Engineer: The target is the MpsC domain-containing protein of a Na+-translocating membrane potential-generating system from Thermoanaerobacteraceae: MKGMLESKINEEMIKITKEAIGRGAEAAKTRICEDMIIVRLSKSLTHEERQIISTAEGKRLVKELRQLLDEILKPKFTEMIMRLTGCQVVGIYRDINPEKGEYVYLFILDKNLEEDLKSR

The starting binder is a nanobody, numbered sequentially along its chain: QVQLVESGGGLVQAGGSLRLSCAASGSVSNINYQGWYRQAPGKQRELVAAIMGRGKINYADSVKGRFTISRDNAKNTVYLQMNSLKPGDTAVYYCNLNAFDDDEFEEYWGQGTQVTVSS

Predicted complex (target, then binder):
């Protein structure tokens, strides 16, 4: 149950990036742990981003761009987590590593989903 | 398997009301999520209202205070009461039902019902 749900969340994360901002993520890895869902999302730098990433200013600009695009994704990811888990999302923490093209999301739920899945 | 059938859509003037129904055919156990979504032409599907597995309800900000989601467990039917309709509510409305069954996640969607709000 947990592993199947983690895999479904991976698929939905990728689909949402493609549908909402045009270029989909290449991979997602999800772990459900207690009342938390941790997602590592891989979205490679574009060719244009790679040309500027080596400077401090370019790195900052790429991160800012991706942060703005992430504001579009955040409510969509939150809806998907609630839809797939049946849990309210009561907190979300995010960060972006622009050099690696990696996003990290931590969703805090209103109950211990890991234990709930064991009792099913 | 389970089929979801929406009904109750139609044409209504701004300020009017509609009640959408979503009936589930077939046997469904361990429902963890039921929701109404909408998609306007040229836009992405968005959540309108949902009932979580333990009964907690969520609404999109754009419909709070105007729309009400409810469920009749005896009829396996979920409703969306839509009051004070605006032209911006024009969309195809879809219902969704998700359940866990024998270590499988099952996701069902209806075919949609058109709601058109004229100014």
């Amino acid at each position: 149950m947990k592993g199947m749900l983690e895999s479904k969340i991976n698929e939905e994360m990728i689909k949402i990036t493609k549908e909402a901002i045009g270029r989909g993520a290449e991979a997602a890895k999800t772990r459900i742990c207690e009342d938390m869902i941790i997602v590592r999302l891989s979205k490679s730098l574009t060719h244009e981003e790679r040309q500027i990433i080596s400077t401090a200013e370019g790195k900052r600009l790429v991160k800012e761009l991706r942060q703005l695009l992430d504001e579009i994704l955040k409510p969509k990811f939150t809806e998907m987590i609630m839809r797939l888990t049946g849990c309210q999302v009561v907190g979300i923490y995010r960060d972006i590593n622009p050099e690696k093209g990696e996003y990290v999301y931590l969703f805090i739920l209103d109950k211990n989903l890991e234990e709930d899945l064991k009792s099913r | 398997q389970v089929q979801l059938v929406e009904s109750g859509g139609g044409l209504v003037q701004a300020g009017g009301s509609l009640r959408l129904s979503c009936a589930a055919s077939g046997s469904v156990s361990n429902i963890n999520y039921q929701g109404w979504y909408r998609q306007a032409p040229g836009k992405q599907r968005e959540l309108v209202a949902a009932i979580m597995g333990r009964g907690k309800i969520n609404y999109a900000d754009s419909v709070k205070g105007r729309f009400t989601i409810s469920r009749d467990n005896a009829k396996n039917t979920v409703y969306l009461q839509m009051n004070s309709l605006k032209p911006g509510d024009t969309a195809v409305y879809y219902c969704n039902l998700n359940a866990f069954d024998d270590d499988e996640f099952e996701e069902y969607w209806g075919q949609g019902t058109q709601v058109t709000v004229s100014s």

Where does it sit?

Analyst: Every structure and outcome here is computed; nothing is measured. The site is largely helical. The binder's CDR3 lies against target Met1, Met4 and Lys8, its framework and CDR1 meet the helix running through Glu79 to Leu84, and its CDR2 reaches the loop bearing Gly86 and Gln88.

Engineer: True or false: Gly53Arg with Asn58Tyr, both in CDR2, would cost the binder some binding.

Analyst: False; it is predicted to gain binding. Gly53 only grazes target Gly86, whereas Arg53 forms a backbone-to-backbone hydrogen bond with it and rests against both Gly86 and Arg120, despite the latter's like charge. Tyr58 trades a hydrogen bond to target Gln88 for contact with Met82. This trial cannot divide the credit. Both substitutions enter the running best.

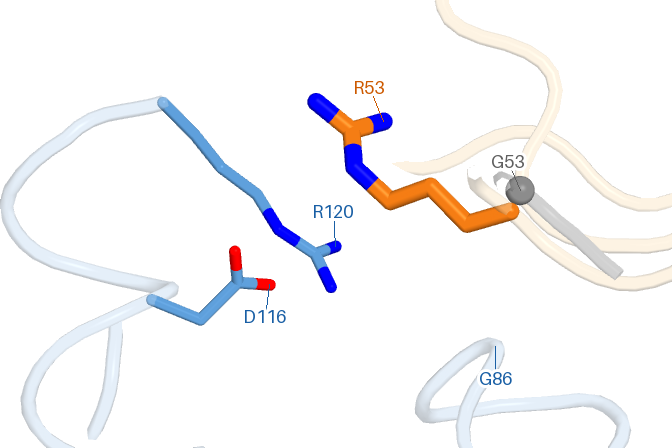
Gly53Arg near target Gly86, Asp116 and Arg120, with the old side chain gray, the new one orange and target residues blue. These views use one predicted model apiece and draw its polar contacts as dashes; the text goes by what most predictions agree on, which may be fewer bonds.

Engineer: Evaluate Arg53Ser with CDR3's Glu107Tyr: better, worse or equivalent?

Analyst: Far worse, by prediction. Ser53 hydrogen-bonds to target Gly86 and Lys111 but no longer lies against Arg120. Tyr107 gives up the salt bridge to target Arg83 and merely brushes Lys8. Either substitution could be responsible, and neither is kept.

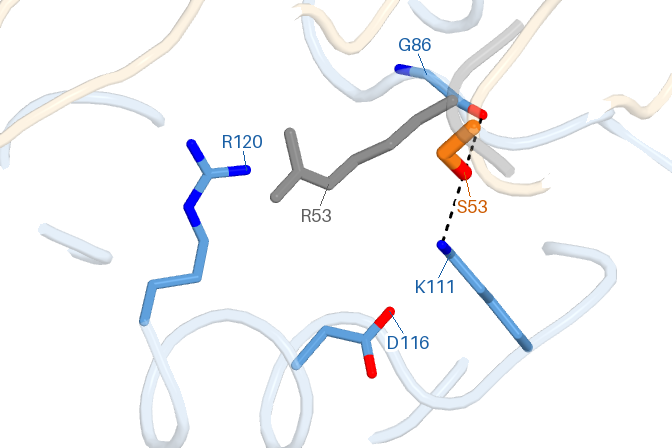
Arg53Ser with target Gly86, Lys111, Asp116 and Arg120.

Engineer: Does Tyr58Ala weaken or strengthen binding?

Analyst: Neither; predicted binding is about steady. Alanine still touches target Met82, so the ring seems dispensable, hinting that Arg53 matters more in the earlier pair. The running best keeps Tyr58.

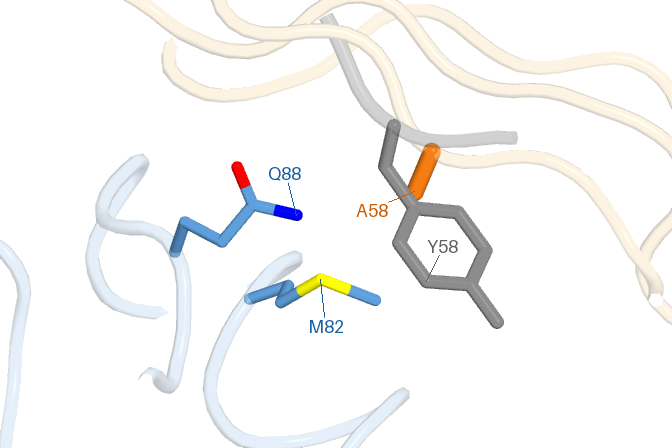
Tyr58Ala with target Met82 and Gln88.

Engineer: How does binding shift, if at all, with Phe105Ile in CDR3?

Analyst: It is not expected to shift appreciably. Phe105 lies against target Leu5, Lys8 and Leu84, and isoleucine against Met4 and Lys8. Another sizeable hydrophobic side chain can apparently serve on this mostly nonpolar patch. Phe105 stays.

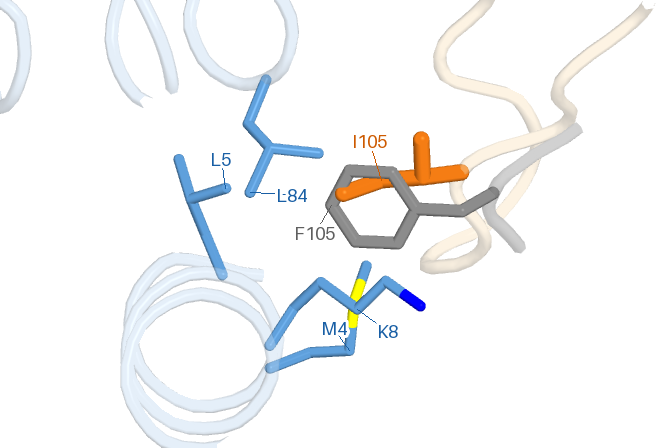
Phe105Ile with target Met4, Leu5, Lys8 and Leu84.

Engineer: True or false: Arg54Gly in CDR2 would cost some binding.

Analyst: False; modelled binding is retained. Arg54 forms a salt bridge with target Asp116 but also sits near the positive Lys111, while glycine makes no lasting contact. Attraction and repulsion may roughly cancel. The running best is unchanged.

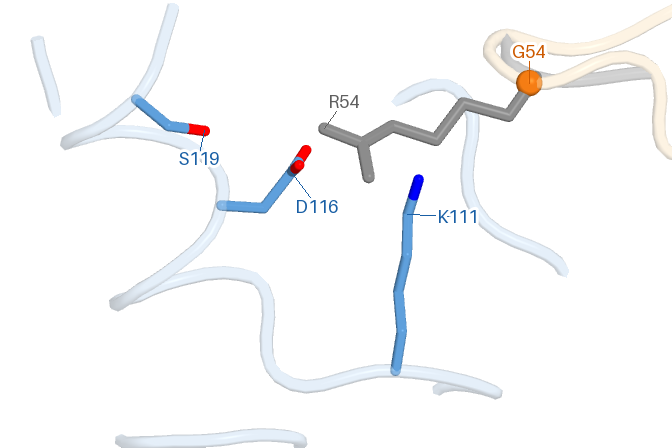
Arg54Gly with target Lys111, Asp116 and Ser119.

Engineer: Is Tyr33Met, in CDR1, a better, worse or equivalent binder?

Analyst: A better one, as predicted. Both side chains rest on target Met82 and Arg83, and the binder's Glu107 actually loses its salt bridge to Arg83, so the contacts don't explain the gain. Flexible methionine may simply fit more comfortably than a rigid ring. Met33 joins the running best.

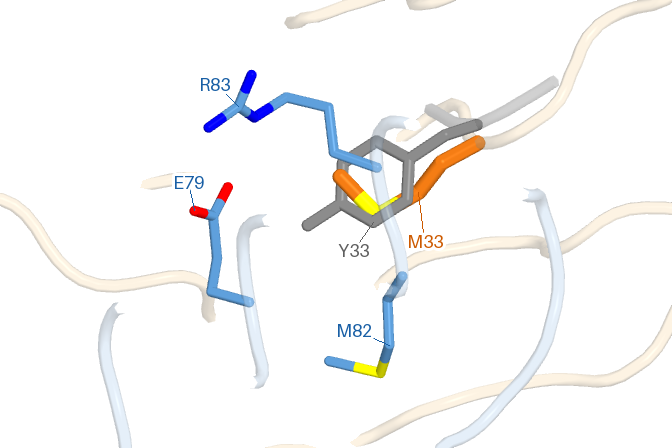
Tyr33Met with target Glu79, Met82 and Arg83.

Engineer: Does CDR1's Asn32Tyr, together with Arg53Gln, weaken or strengthen binding?

Analyst: It weakens predicted binding greatly. In the running best, Asn32 hydrogen-bonds to the target's Leu84 backbone and Arg120 while nestling against Thr85 and Gly86. Arg53 holds target Gly86 and forms a salt bridge with Asp116. The variant has no reliable placement, so its contacts are unknown. Crowding by tyrosine or loss of arginine's charge is plausible. Both are dropped.

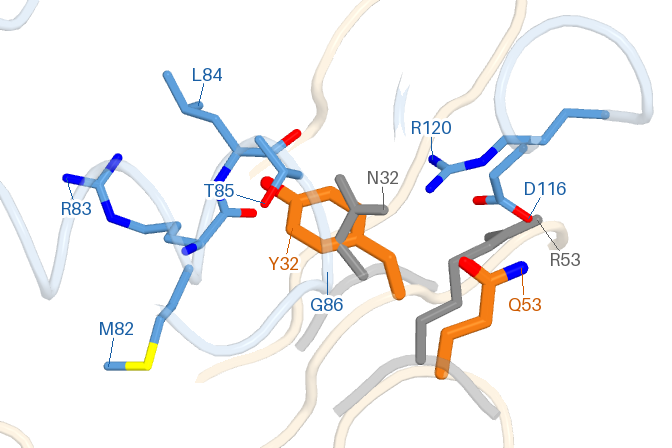
Asn32Tyr and Arg53Gln laid onto the earlier design's pose, with target Leu84, Thr85, Gly86, Asp116 and Arg120.

Engineer: Can you tell me how binding shifts, if at all, with Asn32Ser?

Analyst: It shifts downward in the prediction. Serine hydrogen-bonds to the backbone of target Arg83 but loses asparagine's contacts with Leu84, Thr85, Gly86 and Arg120. It is probably too short to span them, and its lone hydroxyl cannot replace an amide that donates and accepts at separate atoms. Asn32 stays.

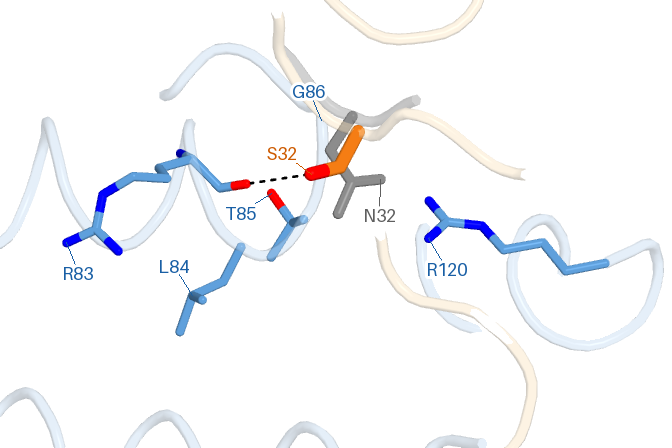
Asn32Ser with target Arg83, Leu84, Thr85, Gly86 and Arg120.

Engineer: True or false: Met33Lys with Arg53Lys would cost some binding.

Analyst: True; much of the predicted binding is lost. Met33's contacts with target Met82 and Arg83, and Arg53's with Gly86, Asp116 and Arg120, cannot be compared with anything, because the variant's position is uncertain. Lys33 would bring positive charge beside target Arg83, and Lys53 lacks arginine's flat guanidinium group. Either might hurt; neither is carried forward.

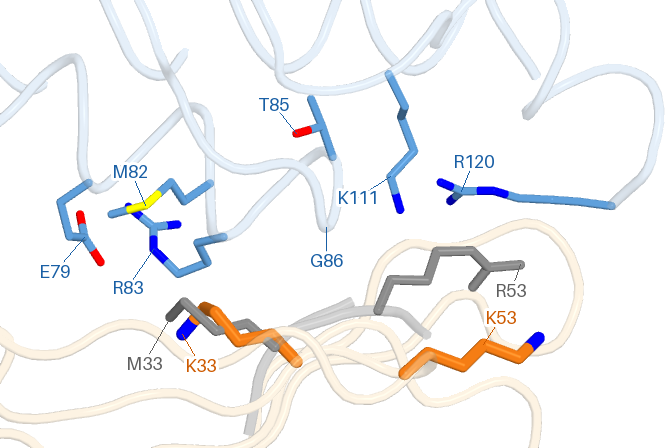
Met33Lys and Arg53Lys laid onto the earlier design's pose, with target Met82, Arg83, Gly86 and Arg120.

Engineer: Evaluate Phe105Val: better, worse or equivalent?

Analyst: A worse binder, computationally. Valine keeps target Lys8 and Leu84 but loses Leu5, and the binder's Asp103 loses its hydrogen bond to the target's Met1 backbone. Unlike isoleucine, valine does not pick up target Met4, suggesting it is too small for this patch. Phe105 remains.

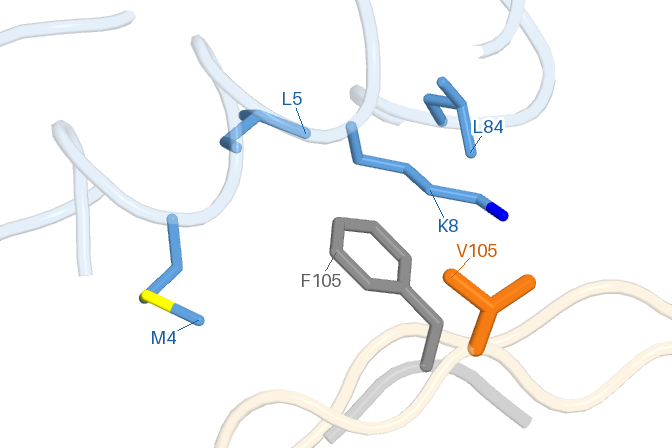
Phe105Val with target Met4, Leu5, Lys8 and Leu84.

Engineer: Do Asn32Gln and Met33Leu together weaken or strengthen binding?

Analyst: They are predicted to weaken it sharply. Gln32 retains target Thr85 and Arg120 but loses Gly86 and the Leu84 backbone bond. Leu33 keeps target Arg83 but not Met82. The binder's Ile57 also loses its backbone hydrogen bond to target Gln88. Extra length at 32 or branching at 33 may disturb the fit. Both are discarded.

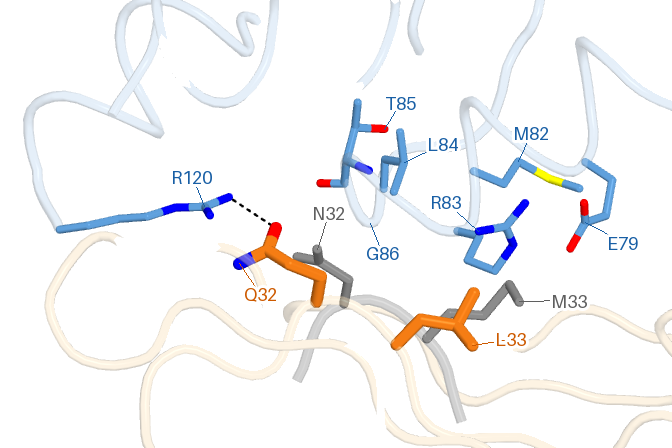
Asn32Gln and Met33Leu with target Met82, Arg83, Leu84, Thr85, Gly86 and Arg120.

Engineer: What shift in binding, if any, comes with Asp103Glu in CDR3?

Analyst: Essentially none is predicted. Glutamate still touches target Met4 but lacks aspartate's hydrogen bond to the Met1 backbone, so that bond seems to contribute little. The running best keeps Asp103.

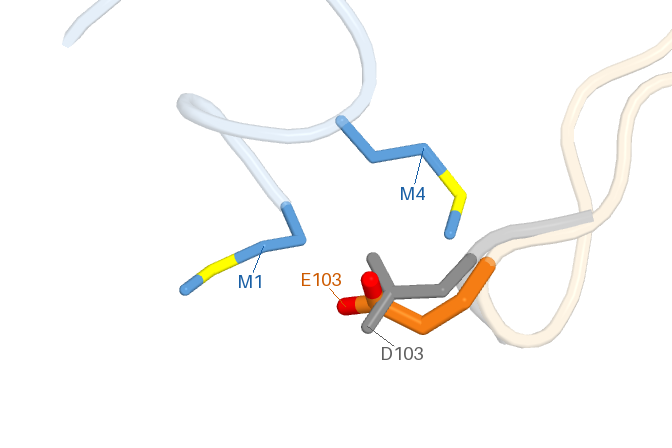
Asp103Glu with target Met1 and Met4.

Engineer: True or false: Phe105Asp would cost some binding.

Analyst: True; modelled binding falls. Aspartate touches only target Lys8, without forming a salt bridge, and leaves Leu5 and Leu84. A short, charged side chain seems a poor match for these leucines, even with a lysine nearby. It is not kept.

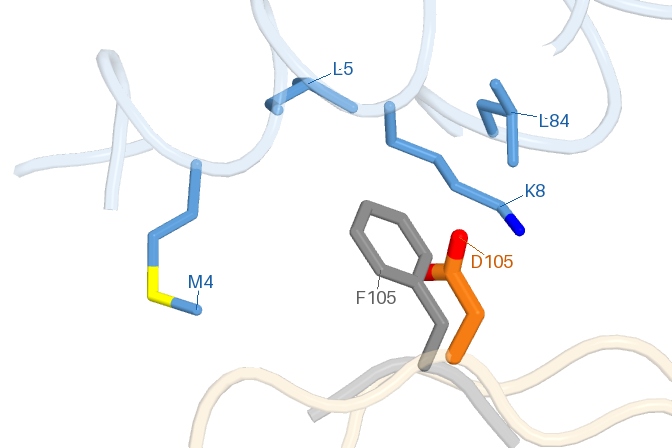
Phe105Asp with target Met4, Leu5, Lys8 and Leu84.

Engineer: And Phe100Ile in CDR3: better, worse or equivalent?

Analyst: About equivalent, by prediction. Phenylalanine covers target Met1 and Met4, isoleucine only Met1. The binder's Asp103 loses its contacts with both, but its Phe105 now reaches Met4, which may compensate. Phe100 stays.

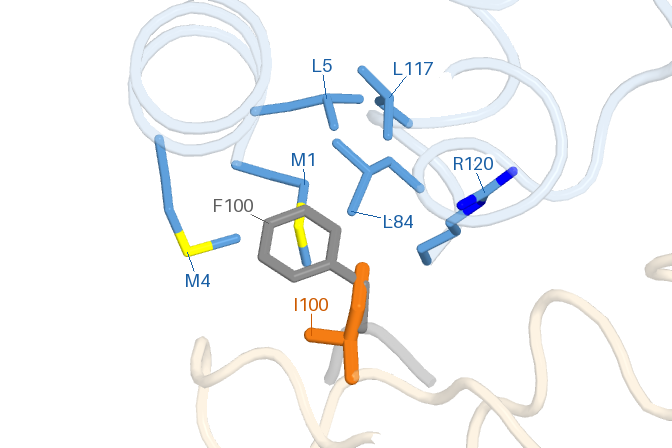
Phe100Ile with target Met1, Met4, Leu5 and Leu84.

Engineer: Does Met52Leu in CDR2 weaken or strengthen binding?

Analyst: It is expected to strengthen it. Methionine lies against target Met82 and Gly86, leucine against Met82 and Gln88. Nearby, the binder's Arg54 switches its salt bridge from target Asp116 to Asp110 and settles against Lys111. Leucine may seat the loop better while preserving nonpolar contact with Met82. Leu52 enters the running best.

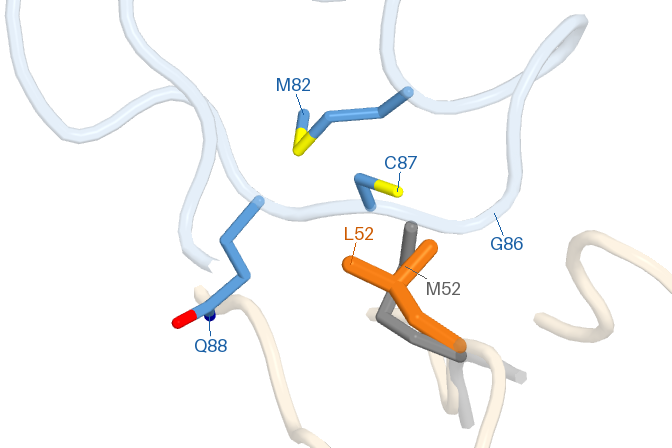
Met52Leu with target Met82, Gly86, Cys87 and Gln88.

Engineer: How does binding shift, if at all, with Asn32Gln and Leu52Ile?

Analyst: Steeply downward, in the prediction. Gln32 keeps only the hydrogen bond to target Arg120, losing the Arg83 and Leu84 backbone bonds and contact with Thr85 and Gly86. Ile52 touches target Gly86 and Gln88 but leaves Met82, and the binder's Arg53 loses its backbone bond to Gly86. New salt bridges from CDR2 to target Asp110 and Asp116 do not make up for it. Gln32 features in both this trial and an earlier large drop, which makes it suspect, but it is never tried alone. Neither substitution is kept.

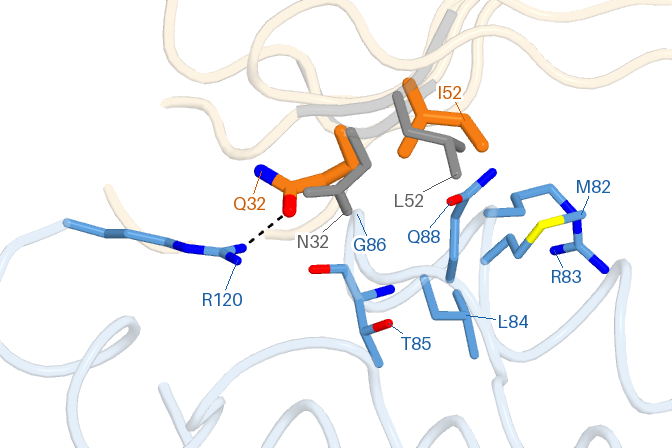
Asn32Gln and Leu52Ile with target Met82, Arg83, Leu84, Gly86, Gln88 and Arg120.

Engineer: Which design is best overall?

Analyst: The one carrying Tyr33Met, Met52Leu, Gly53Arg and Asn58Tyr. It is predicted to bind far better than the start, with a confidently modelled interface.

Its sequence is: QVQLVESGGGLVQAGGSLRLSCAASGSVSNINMQGWYRQAPGKQRELVAAILRRGKIYYADSVKGRFTISRDNAKNTVYLQMNSLKPGDTAVYYCNLNAFDDDEFEEYWGQGTQVTVSS

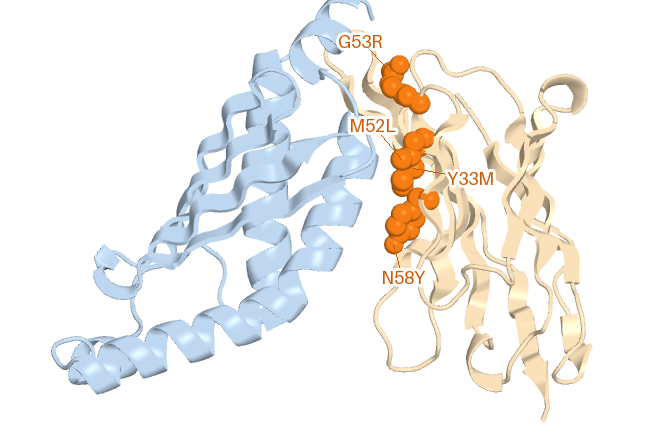
The whole final complex, with the target pale blue, the binder pale orange and the side chains that differ from the start as orange spheres.

Engineer: What does this target want from a binder?

Analyst: The predictions favor a close fit along target Met82 through Gln88. At binder position 32 they favor asparagine, whose short amide reaches both the target's backbone and Arg120. Beside target Met82 they favor methionine at 33 and leucine at 52. Arginine at 53, against target Gly86 and Arg120, also appears valuable, although it only ever changes alongside another residue. Position 105 needs a sizeable hydrophobic side chain, phenylalanine or isoleucine, for the patch around target Met4, Leu5 and Leu84.

Binder positions 54, 58, 100 and 103 each tolerate the replacement tried. The binder's framework residues Tyr37, Gln44 and Leu47 meet target Glu79 or Lys76, but their importance is untested.

The predictions argue against serine at 32 and a small or charged residue at 105. On the weaker evidence of paired substitutions, they also discourage enlarging Asn32, replacing Arg53, putting lysine or leucine at 33, and counting on extra salt bridges to offset lost backbone hydrogen bonds and nonpolar contact.